The target is elongation factor Tu from Oceanospirillales, possibly a single domain of it: MKHPSGYTIEDVIETGKQRRAQFDFDKFQPDFMGLVFLNADRGWPITSGVRPAHQVTSDILTSGEQMFFENDILMPGESARAYIKLLAPEYYPKSLSVGKEINMNSGGRVIGKVTILELYNEILLVGS

The starting binder is a nanobody, numbered sequentially along its chain: EVQLVESGGGLVQAGGSLRLSCVASGITEPLDFMAWYRQPPGNERDWVATILRSSTKYADSVKGRFTVSRDNAKNTLYLQMNSLEPEDTATYYCWDGYYDIWGQGTLVTVSS

A model of the two together, with the target as the first chain:
């Protein structure tokens, strides 16, 4: 299996390890923790530092960095927990709740989904 | 919105040089995982070079002739192409590996 970047899967795993080793929760300041599922037909794993677009609402698709803390990579068809930092949460307040399931997109395609497990940034909390 | 825009393509004689640029708008992070690809006329898109953090990697066909670099202050990825050959004729694309997005491409034509 050959990564599109010309790197091997082993190179991608090493990148994920380095990213996790640099991770600092207080500097990263995640907006939430999510359970990330990568579709089985994706063809390639993802790793910490990936920034897919998150379908936060029906109208808002926005980038967010995913930092996995249990695994070096997430394989197609699998799930793992990640801390997630969205690009500009002030533009979509009151849009998320614990248990909400949102799509994640890359390259113009839905590549998986994210279920909100813990919400840290209160601006995002739906007031319902 | 995150977008990549390539420029610097053109017509050049074999043995010549070109520098391609890829401006990344909407990215506030350092350009730590980016690559150049090329698509020769009538062919599939081929990997050329990647920058990943502080390391670089090149396809065998371009090693020693092409150099990938970046200027994070300008949000720009570069591809310096030296000793160009007719086989380097292609549309060159910039790719960001964290966002998984592509630019529109810039055409390079190398005449013999």
């Amino acid at each position: 299996m050959k990564h599109p970047s010309g790197y091997t899967i082993e190179d991608v795993i090493e990148t994920g390890k380095q990213r996790r080793a640099q991770f600092d929760f207080d500097k990263f300041q995640p907006d939430f923790m999510g359970l990330v599922f990568l579709n089985a037909d994706r063809g390639w794993p993802i790793t910490s530092g990936v920034r897919p677009a998150h379908q936060v609402t029906s109208d808002i698709l926005t980038s967010g960095e995913q930092m996995f803390f249990e695994n070096d990579i997430l394989m197609p068809g699998e799930s793992a927990r990640a801390y997630i930092k969205l690009l500009a949460p002030e533009y979509y307040p009151k849009s998320l709740s614990v248990g909400k399931e949102i799509n994640m997109n890359s390259g113009g395609r839905v590549i998986g989904k994210v279920t909100i497990l813990e919400l840290y940034n209160e601006i995002l909390l739906v007031g319902s | 919105e995150v977008q990549l825009v390539e420029s610097g393509g053109g017509l050049v004689q074999a043995g010549g040089s070109l520098r391609l640029s890829c401006v990344a708008s909407g990215i506030t992070e350092p350009l730590d995982f980016m690559a150049w690809y090329r698509q020769p006329p009538g062919n599939e898109r081929d990997w050329v070079a990647t920058i990943l953090r502080s390391s670089t990697k090149y396809a065998d066909s371009v090693k020693g002739r092409f150099t990938v670099s970046r200027d994070n202050a300008k949000n720009t990825l570069y591809l310096q192409m030296n000793s160009l050959e007719p086989e380097d004729t292609a549309t060159y694309y910039c790719w960001d590996g964290y966002y998984d997005i592509w630019g529109q491409g810039t055409l390079v034509t190398v005449s013999s």

Every structure and outcome here is a computed prediction, and no binding has been measured.

How does K57->F alter the interaction between binder and target? The predicted interaction is diminished. In the starting design, our current lead, K57 of CDR2 lies against the target's Y7 and forms a salt bridge with its D11. Phenylalanine offers that carboxylate neither a charge nor a hydrogen bond, which may explain the loss, though the mutant has no reliable pose to inspect.

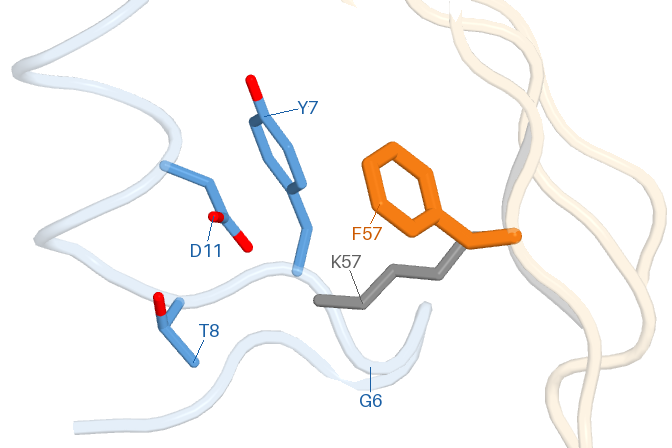
K57->F near the target's Y7 and D11, with the old side chain gray, the new one orange and target residues blue. In every panel, a dashed line is a polar contact in that particular model; only those that persist from model to model count as bonds in the text.

Does D100->P compromise binding relative to the current lead? Yes, the prediction is that it does. D100 in CDR3 pairs with the target's R42 and both touches and hydrogen-bonds to its S106. The mutant's placement is uncertain, but proline removes the carboxylate and constrains the backbone, and either could be costly.

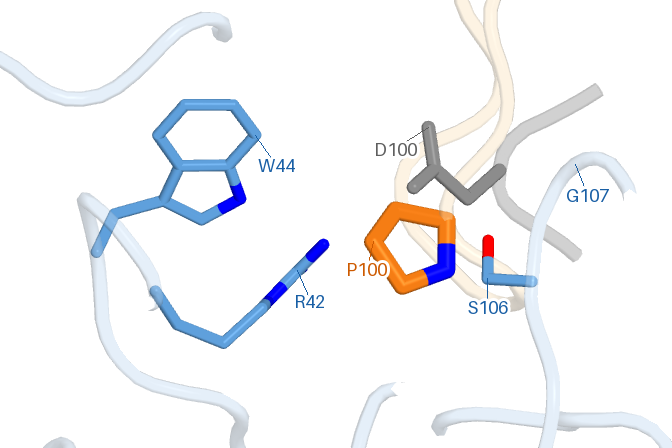
D100->P beside the target's R42 and S106.

Do L52->Y and R53->G together weaken or strengthen binding? They are predicted to weaken it. In CDR2, L52 rests on the target's Y7 and T15, while R53 hydrogen-bonds to its Q22 but sits near the like charge of its R19. Glycine would remove both repulsion and bond, and tyrosine adds bulk. With no dependable pose, we cannot divide the blame.

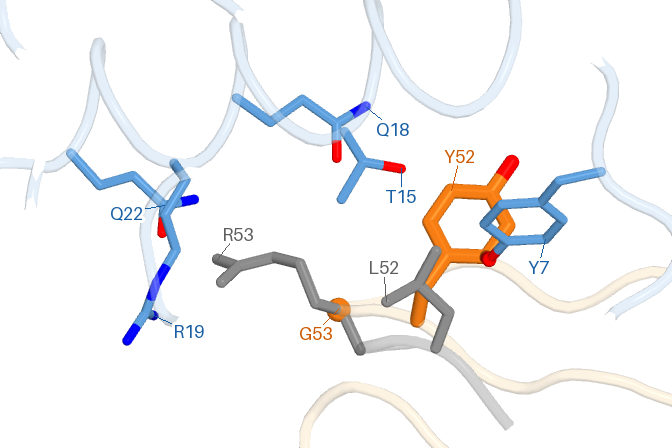
L52->Y and R53->G with the target's Y7, T15, R19 and Q22.

What do L52->T and Y98->F do to the interaction? They leave it essentially unaltered in the prediction. Y98 of CDR3 lies on the target's G49 and V50 and bonds backbone to backbone with its R51. Phenylalanine keeps the ring, and threonine keeps position 52 compact, so both may be tolerable, although the pose is uncertain. Neither mutation is carried forward.

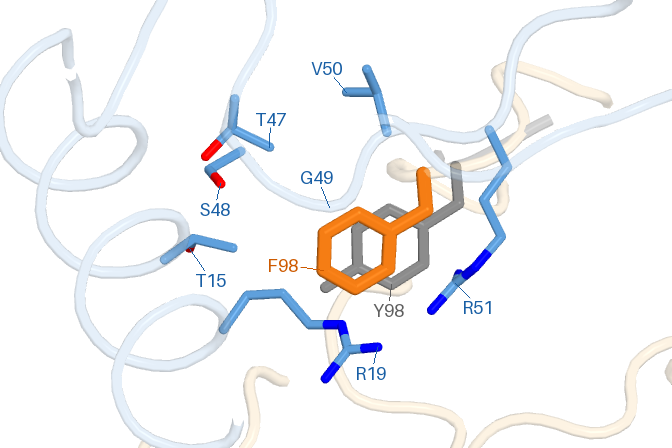
Y98->F beside the target's G49, V50 and R51.

Is binding compromised by T50->V? Yes, it is expected to suffer. The binder's T50, in CDR2, sits against the target's S5 and Y7 and hydrogen-bonds to the backbone of S5. Valine has nearly the same shape without the hydroxyl, so the missing bond is the natural suspect, though no trustworthy pose confirms it.

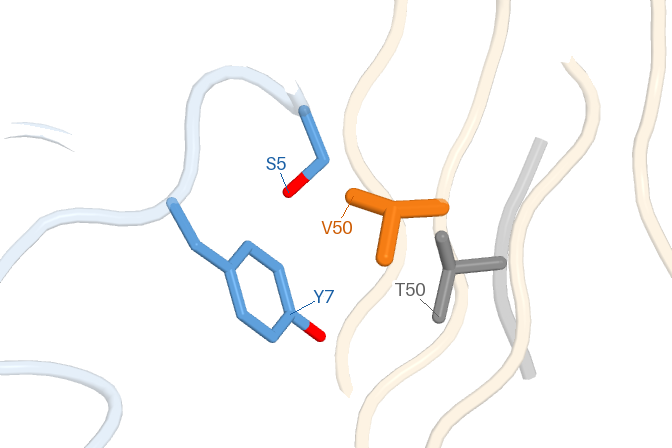
T50->V next to the target's S5 and Y7.

Does L52->R strengthen the binder's hold or weaken it? The modelled hold weakens, and the mutant cannot be placed with confidence. Leucine fills a spot between the target's loop residue Y7 and helix residue T15. A long, charged arginine plausibly fits there less well, even with the target's acidic D11 nearby.

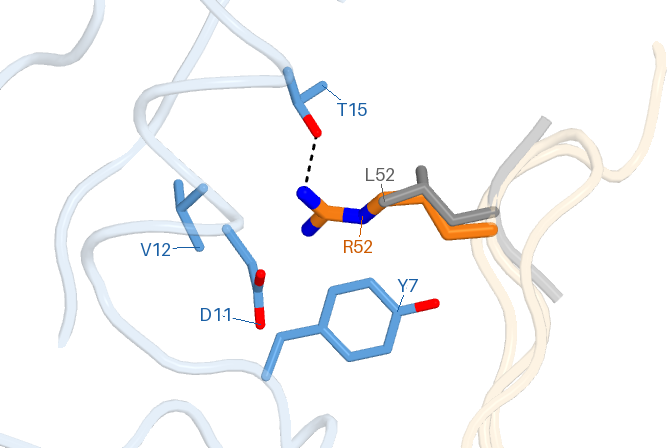
L52->R among the target's Y7, D11, V12 and T15.

How does the interaction respond to D32->N with R53->S? It is predicted to diminish. D32 in CDR1 only grazes the target's R19, which R53 also approaches. The pair removes a charge of each sign, along with the reach that lets R53 bond to the target's Q22. The new pose is unresolved, and neither mutation can be singled out.

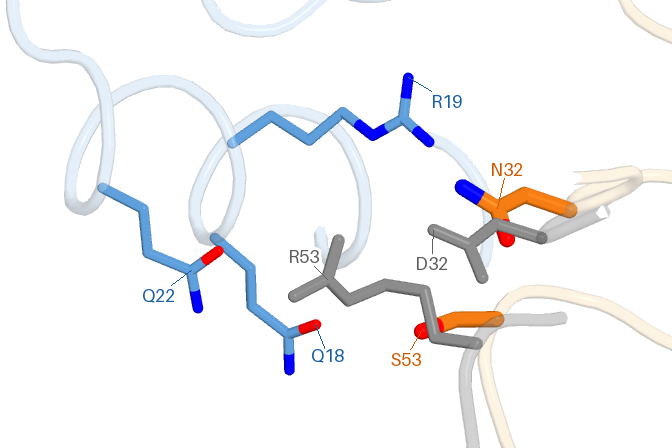
D32->N and R53->S near the target's Q18, R19 and Q22.

Do W95->F and Y99->K compromise binding? Yes, computed binding falls below the current lead's. Within CDR3, W95 contacts the target's S5, and Y99 lies on its R51 and S63. A smaller ring at 95 may cover less surface, and lysine at 99 would bring positive charge toward an arginine. Without a firm pose, both remain inferences.

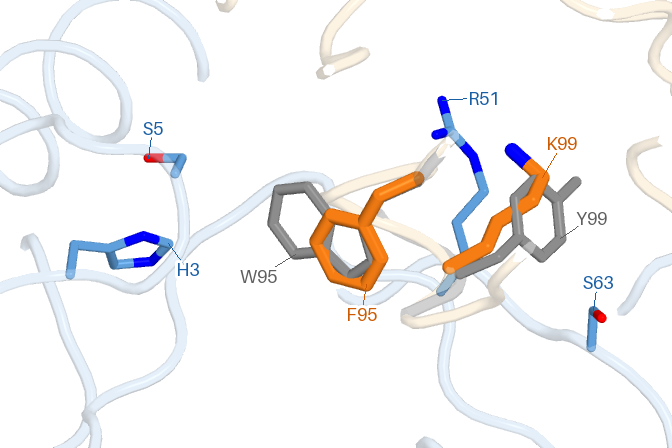
W95->F and Y99->K, laid onto the earlier design's pose, with the target's H3, S5, R51 and S63.

Does L52->Y on its own weaken or strengthen binding? It weakens predicted binding, again without a settled pose. So tyrosine is unfavorable even with the binder's R53 intact. Taken with the arginine result, this suggests that the space by the target's Y7 and T15 suits a compact side chain.

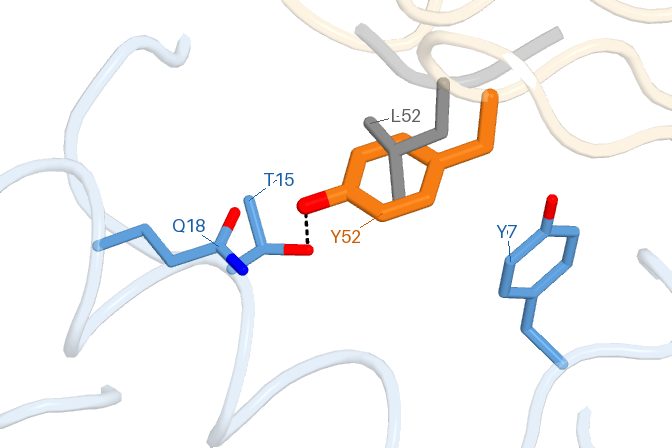
L52->Y beside the target's Y7, T15 and Q18.

How does G97->Y alter the interaction? The predicted interaction is greatly enhanced. Glycine at this CDR3 position makes no lasting contact. Tyrosine packs against the target's H3 and V50 and hydrogen-bonds to its T47, including the backbone. The binder's W95 also gains contact with the target's P4, and Y99 gains a hydrogen bond to its R51. A ring with a polar tip seems to fill unused space and anchor the loop. This design becomes the current lead.

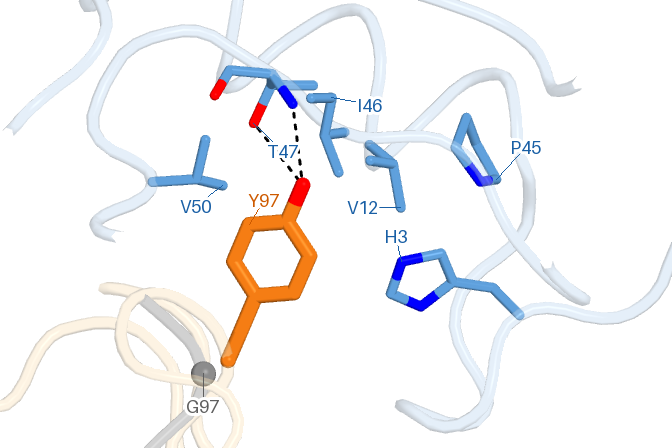
G97->Y among the target's H3, P45, T47 and V50.

Does Y98->V compromise binding relative to this new lead? Yes, severely, according to the prediction. Y98 now spans the target's helix residue R19 and loop residues G49 and V50, with its backbone bonded to the target's R51. Valine is hydrophobic but probably too short to cover that surface, and the model finds no convincing pose for it.

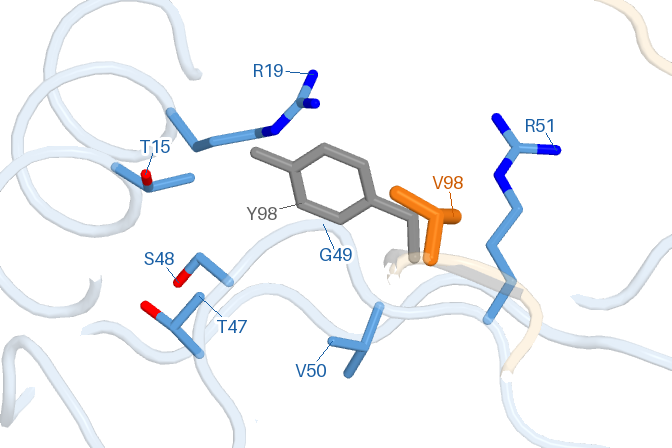
Y98->V near the target's R19, G49, V50 and R51.

Do E29->D and Y97->K strengthen or weaken binding? Expected binding weakens sharply. E29 in CDR1 forms a salt bridge with the target's R51, which the shorter aspartate may struggle to reach. Lysine at 97 gives up the ring that sits on the target's H3 and V50. Either could matter, and the uncertain pose does not separate them.

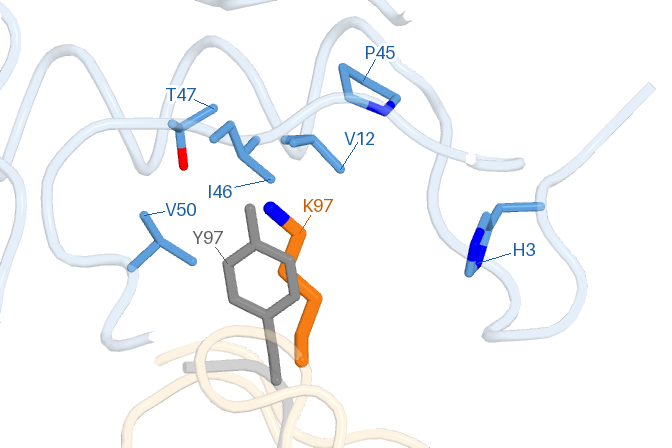
Y97->K with the target's H3, T47 and V50.

What does Y98->S do to the interaction? It is greatly diminished in the model. Serine keeps the backbone bond to the target's R51 and hydrogen-bonds to its R19, but the packing on R19, G49 and V50 disappears. The binder's S55 and T56 also lose backbone bonds to the target's Y7, although F33 and Y37 gain contacts. A small polar group apparently cannot replace the ring's surface.

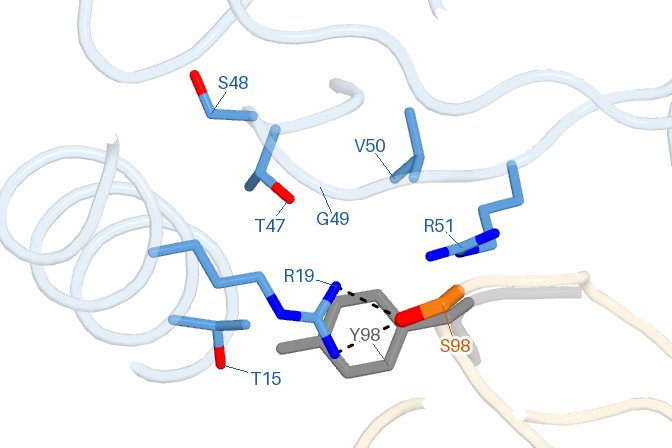
Y98->S near the target's R19, G49, V50 and R51.

Is binding compromised by S55->F with Y97->W? Yes, the predicted loss is large. S55 in CDR2 hydrogen-bonds to the target's Y7, whereas phenylalanine merely brushes its D11. Tryptophan at 97 keeps the target's H3 and a bond to T47, and reaches Y7 and V12, but loses V50 and the bond to the T47 backbone. The added bulk may displace useful contacts, though we cannot say which mutation costs more.

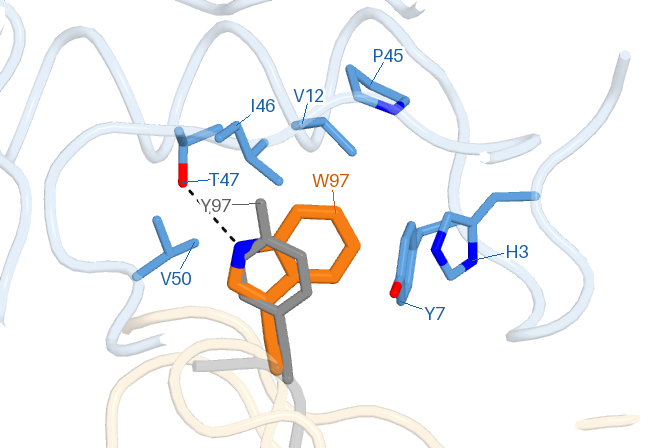
Y97->W among the target's H3, Y7, V12, T47 and V50.

Does Y98->E weaken or strengthen binding? It weakens it in the prediction, though less than valine or serine does. Glutamate forms a salt bridge with the target's R19 and retains both the G49 contact and the R51 backbone bond, but loses V50. The binder's S55 and T56 again lose their backbone bonds to the target's Y7. Charge pairing seems to compensate only partly for the ring.

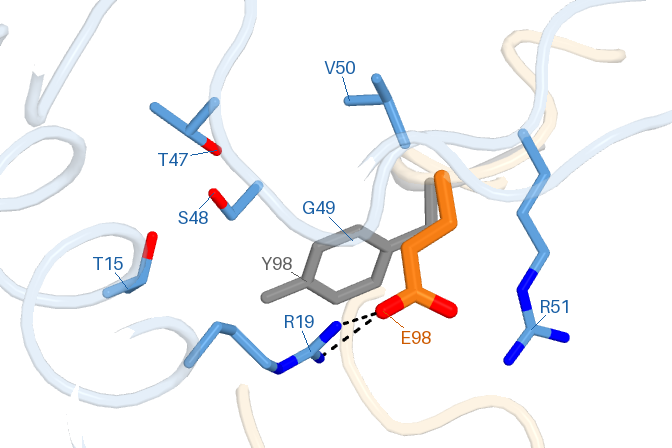
Y98->E near the target's R19, G49, V50 and R51.

How do Y98->F and Y99->W alter the interaction? The computed interaction is enhanced. F98 preserves the tyrosine's contacts and adds the target's T15. W99 still lies on the target's R51, though without the tyrosine's hydrogen bond, and a broad ring generally suits arginine's flat face. Elsewhere, the binder's F33 shifts from the target's S5 to Y7, L52 meets its D11, and framework residues Y37 and W47 lose bonds to its backbone. The credit belongs to the pair, and both mutations join the current lead.

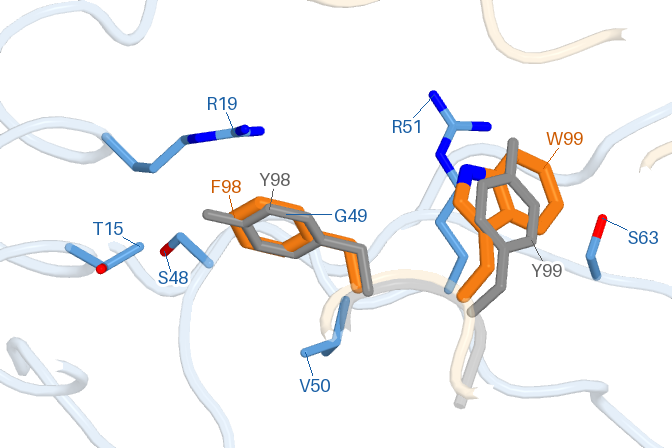
Y98->F and Y99->W with the target's T15, R19, V50, R51 and S63.

Do D32->E and F33->L compromise binding? Yes, predicted binding drops steeply. In CDR1, the longer E32 reaches the target's R19 for a salt bridge, but L33 loses phenylalanine's contact with its Y7. The binder's W95 and Y97 lose Y7 too, while W47 and T50 regain bonds to the target's S5 backbone. Disruption of the aromatic cluster around Y7 is a plausible cause, though neither mutation is tested alone.

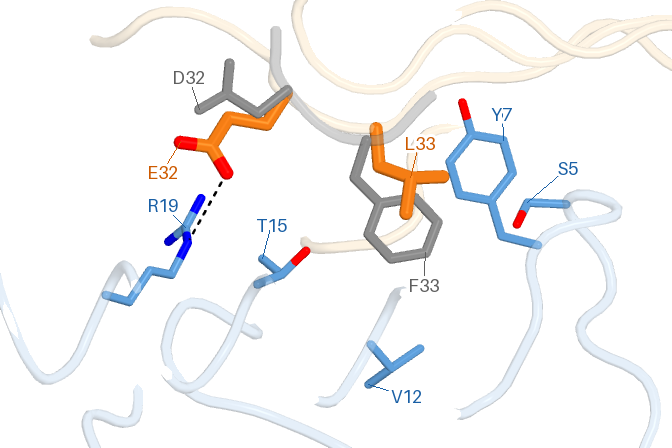
D32->E and F33->L near the target's S5, Y7 and R19.

Do D32->G and K57->Y strengthen or weaken binding? Neither, as predicted binding holds about steady. Glycine gives up only a glancing contact with the target's R19. Y57 trades the salt bridge to the target's D11 for a hydrogen bond, and lies against its G6, Y7 and D11. Unlike phenylalanine, tyrosine can still offer D11 a polar partner, which may be why it is tolerated in this pair. The current lead stays.

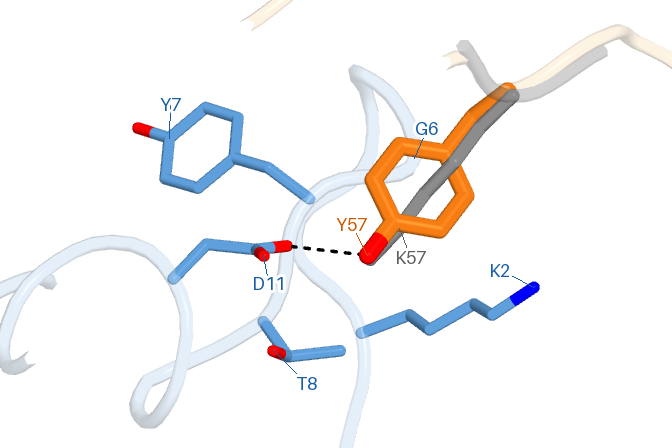
K57->Y beside the target's G6, Y7 and D11.

How does L52->I alter the interaction? The predicted interaction is enhanced. Leucine and isoleucine both pack against the target's D11, so the contacts do not explain the gain. Branching closer to the backbone may simply fit this spot better. The mutation is kept.

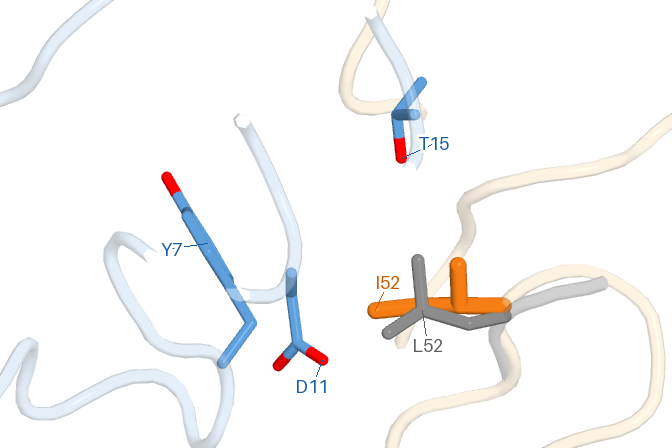
L52->I with the target's Y7, D11 and T15.

That design is the best overall. It carries L52->I, G97->Y, Y98->F and Y99->W, has a confidently modelled interface, and is predicted to bind far better than the starting nanobody.

Its sequence is: EVQLVESGGGLVQAGGSLRLSCVASGITEPLDFMAWYRQPPGNERDWVATIIRSSTKYADSVKGRFTVSRDNAKNTLYLQMNSLEPEDTATYYCWDYFWDIWGQGTLVTVSS

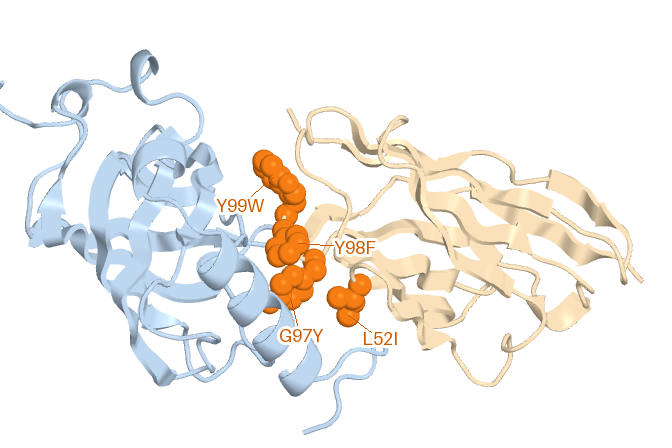
The whole final complex, with the target pale blue, the binder pale orange and the side chains that differ from the start as orange spheres.

So what does this target want from a binder? Above all, the predictions favor a run of aromatic residues in CDR3. Tyrosine at 97 gives the clearest single gain, and in the final model it packs on the target's Y7, V12 and V50 and bonds to the P45 backbone. Position 98 favors phenylalanine or tyrosine across the target's R19, G49 and V50, with its backbone bonded to R51. Tryptophan at 99, favored together with F98, lies on the target's R51 and S63. The binder's F33 and W95 complete the rings around the target's Y7.

Around that core, the predictions favor a compact hydrophobic residue at 52, best of all isoleucine, and threonine over valine at 50. They also favor polar partners for the target's polar groups: lysine or perhaps tyrosine at 57 for D11, and aspartate at 100 for S106. The best design also keeps E29 paired with the target's R51, and R53 against its helix.

They disfavor tyrosine or arginine at 52, phenylalanine at 57, proline at 100 and the non-aromatic residues tried at 98. Above all, avoid giving up a well-seated ring to gain a charge pair, since neither design that gains a salt bridge to the target's R19 while losing a ring is predicted to come out ahead.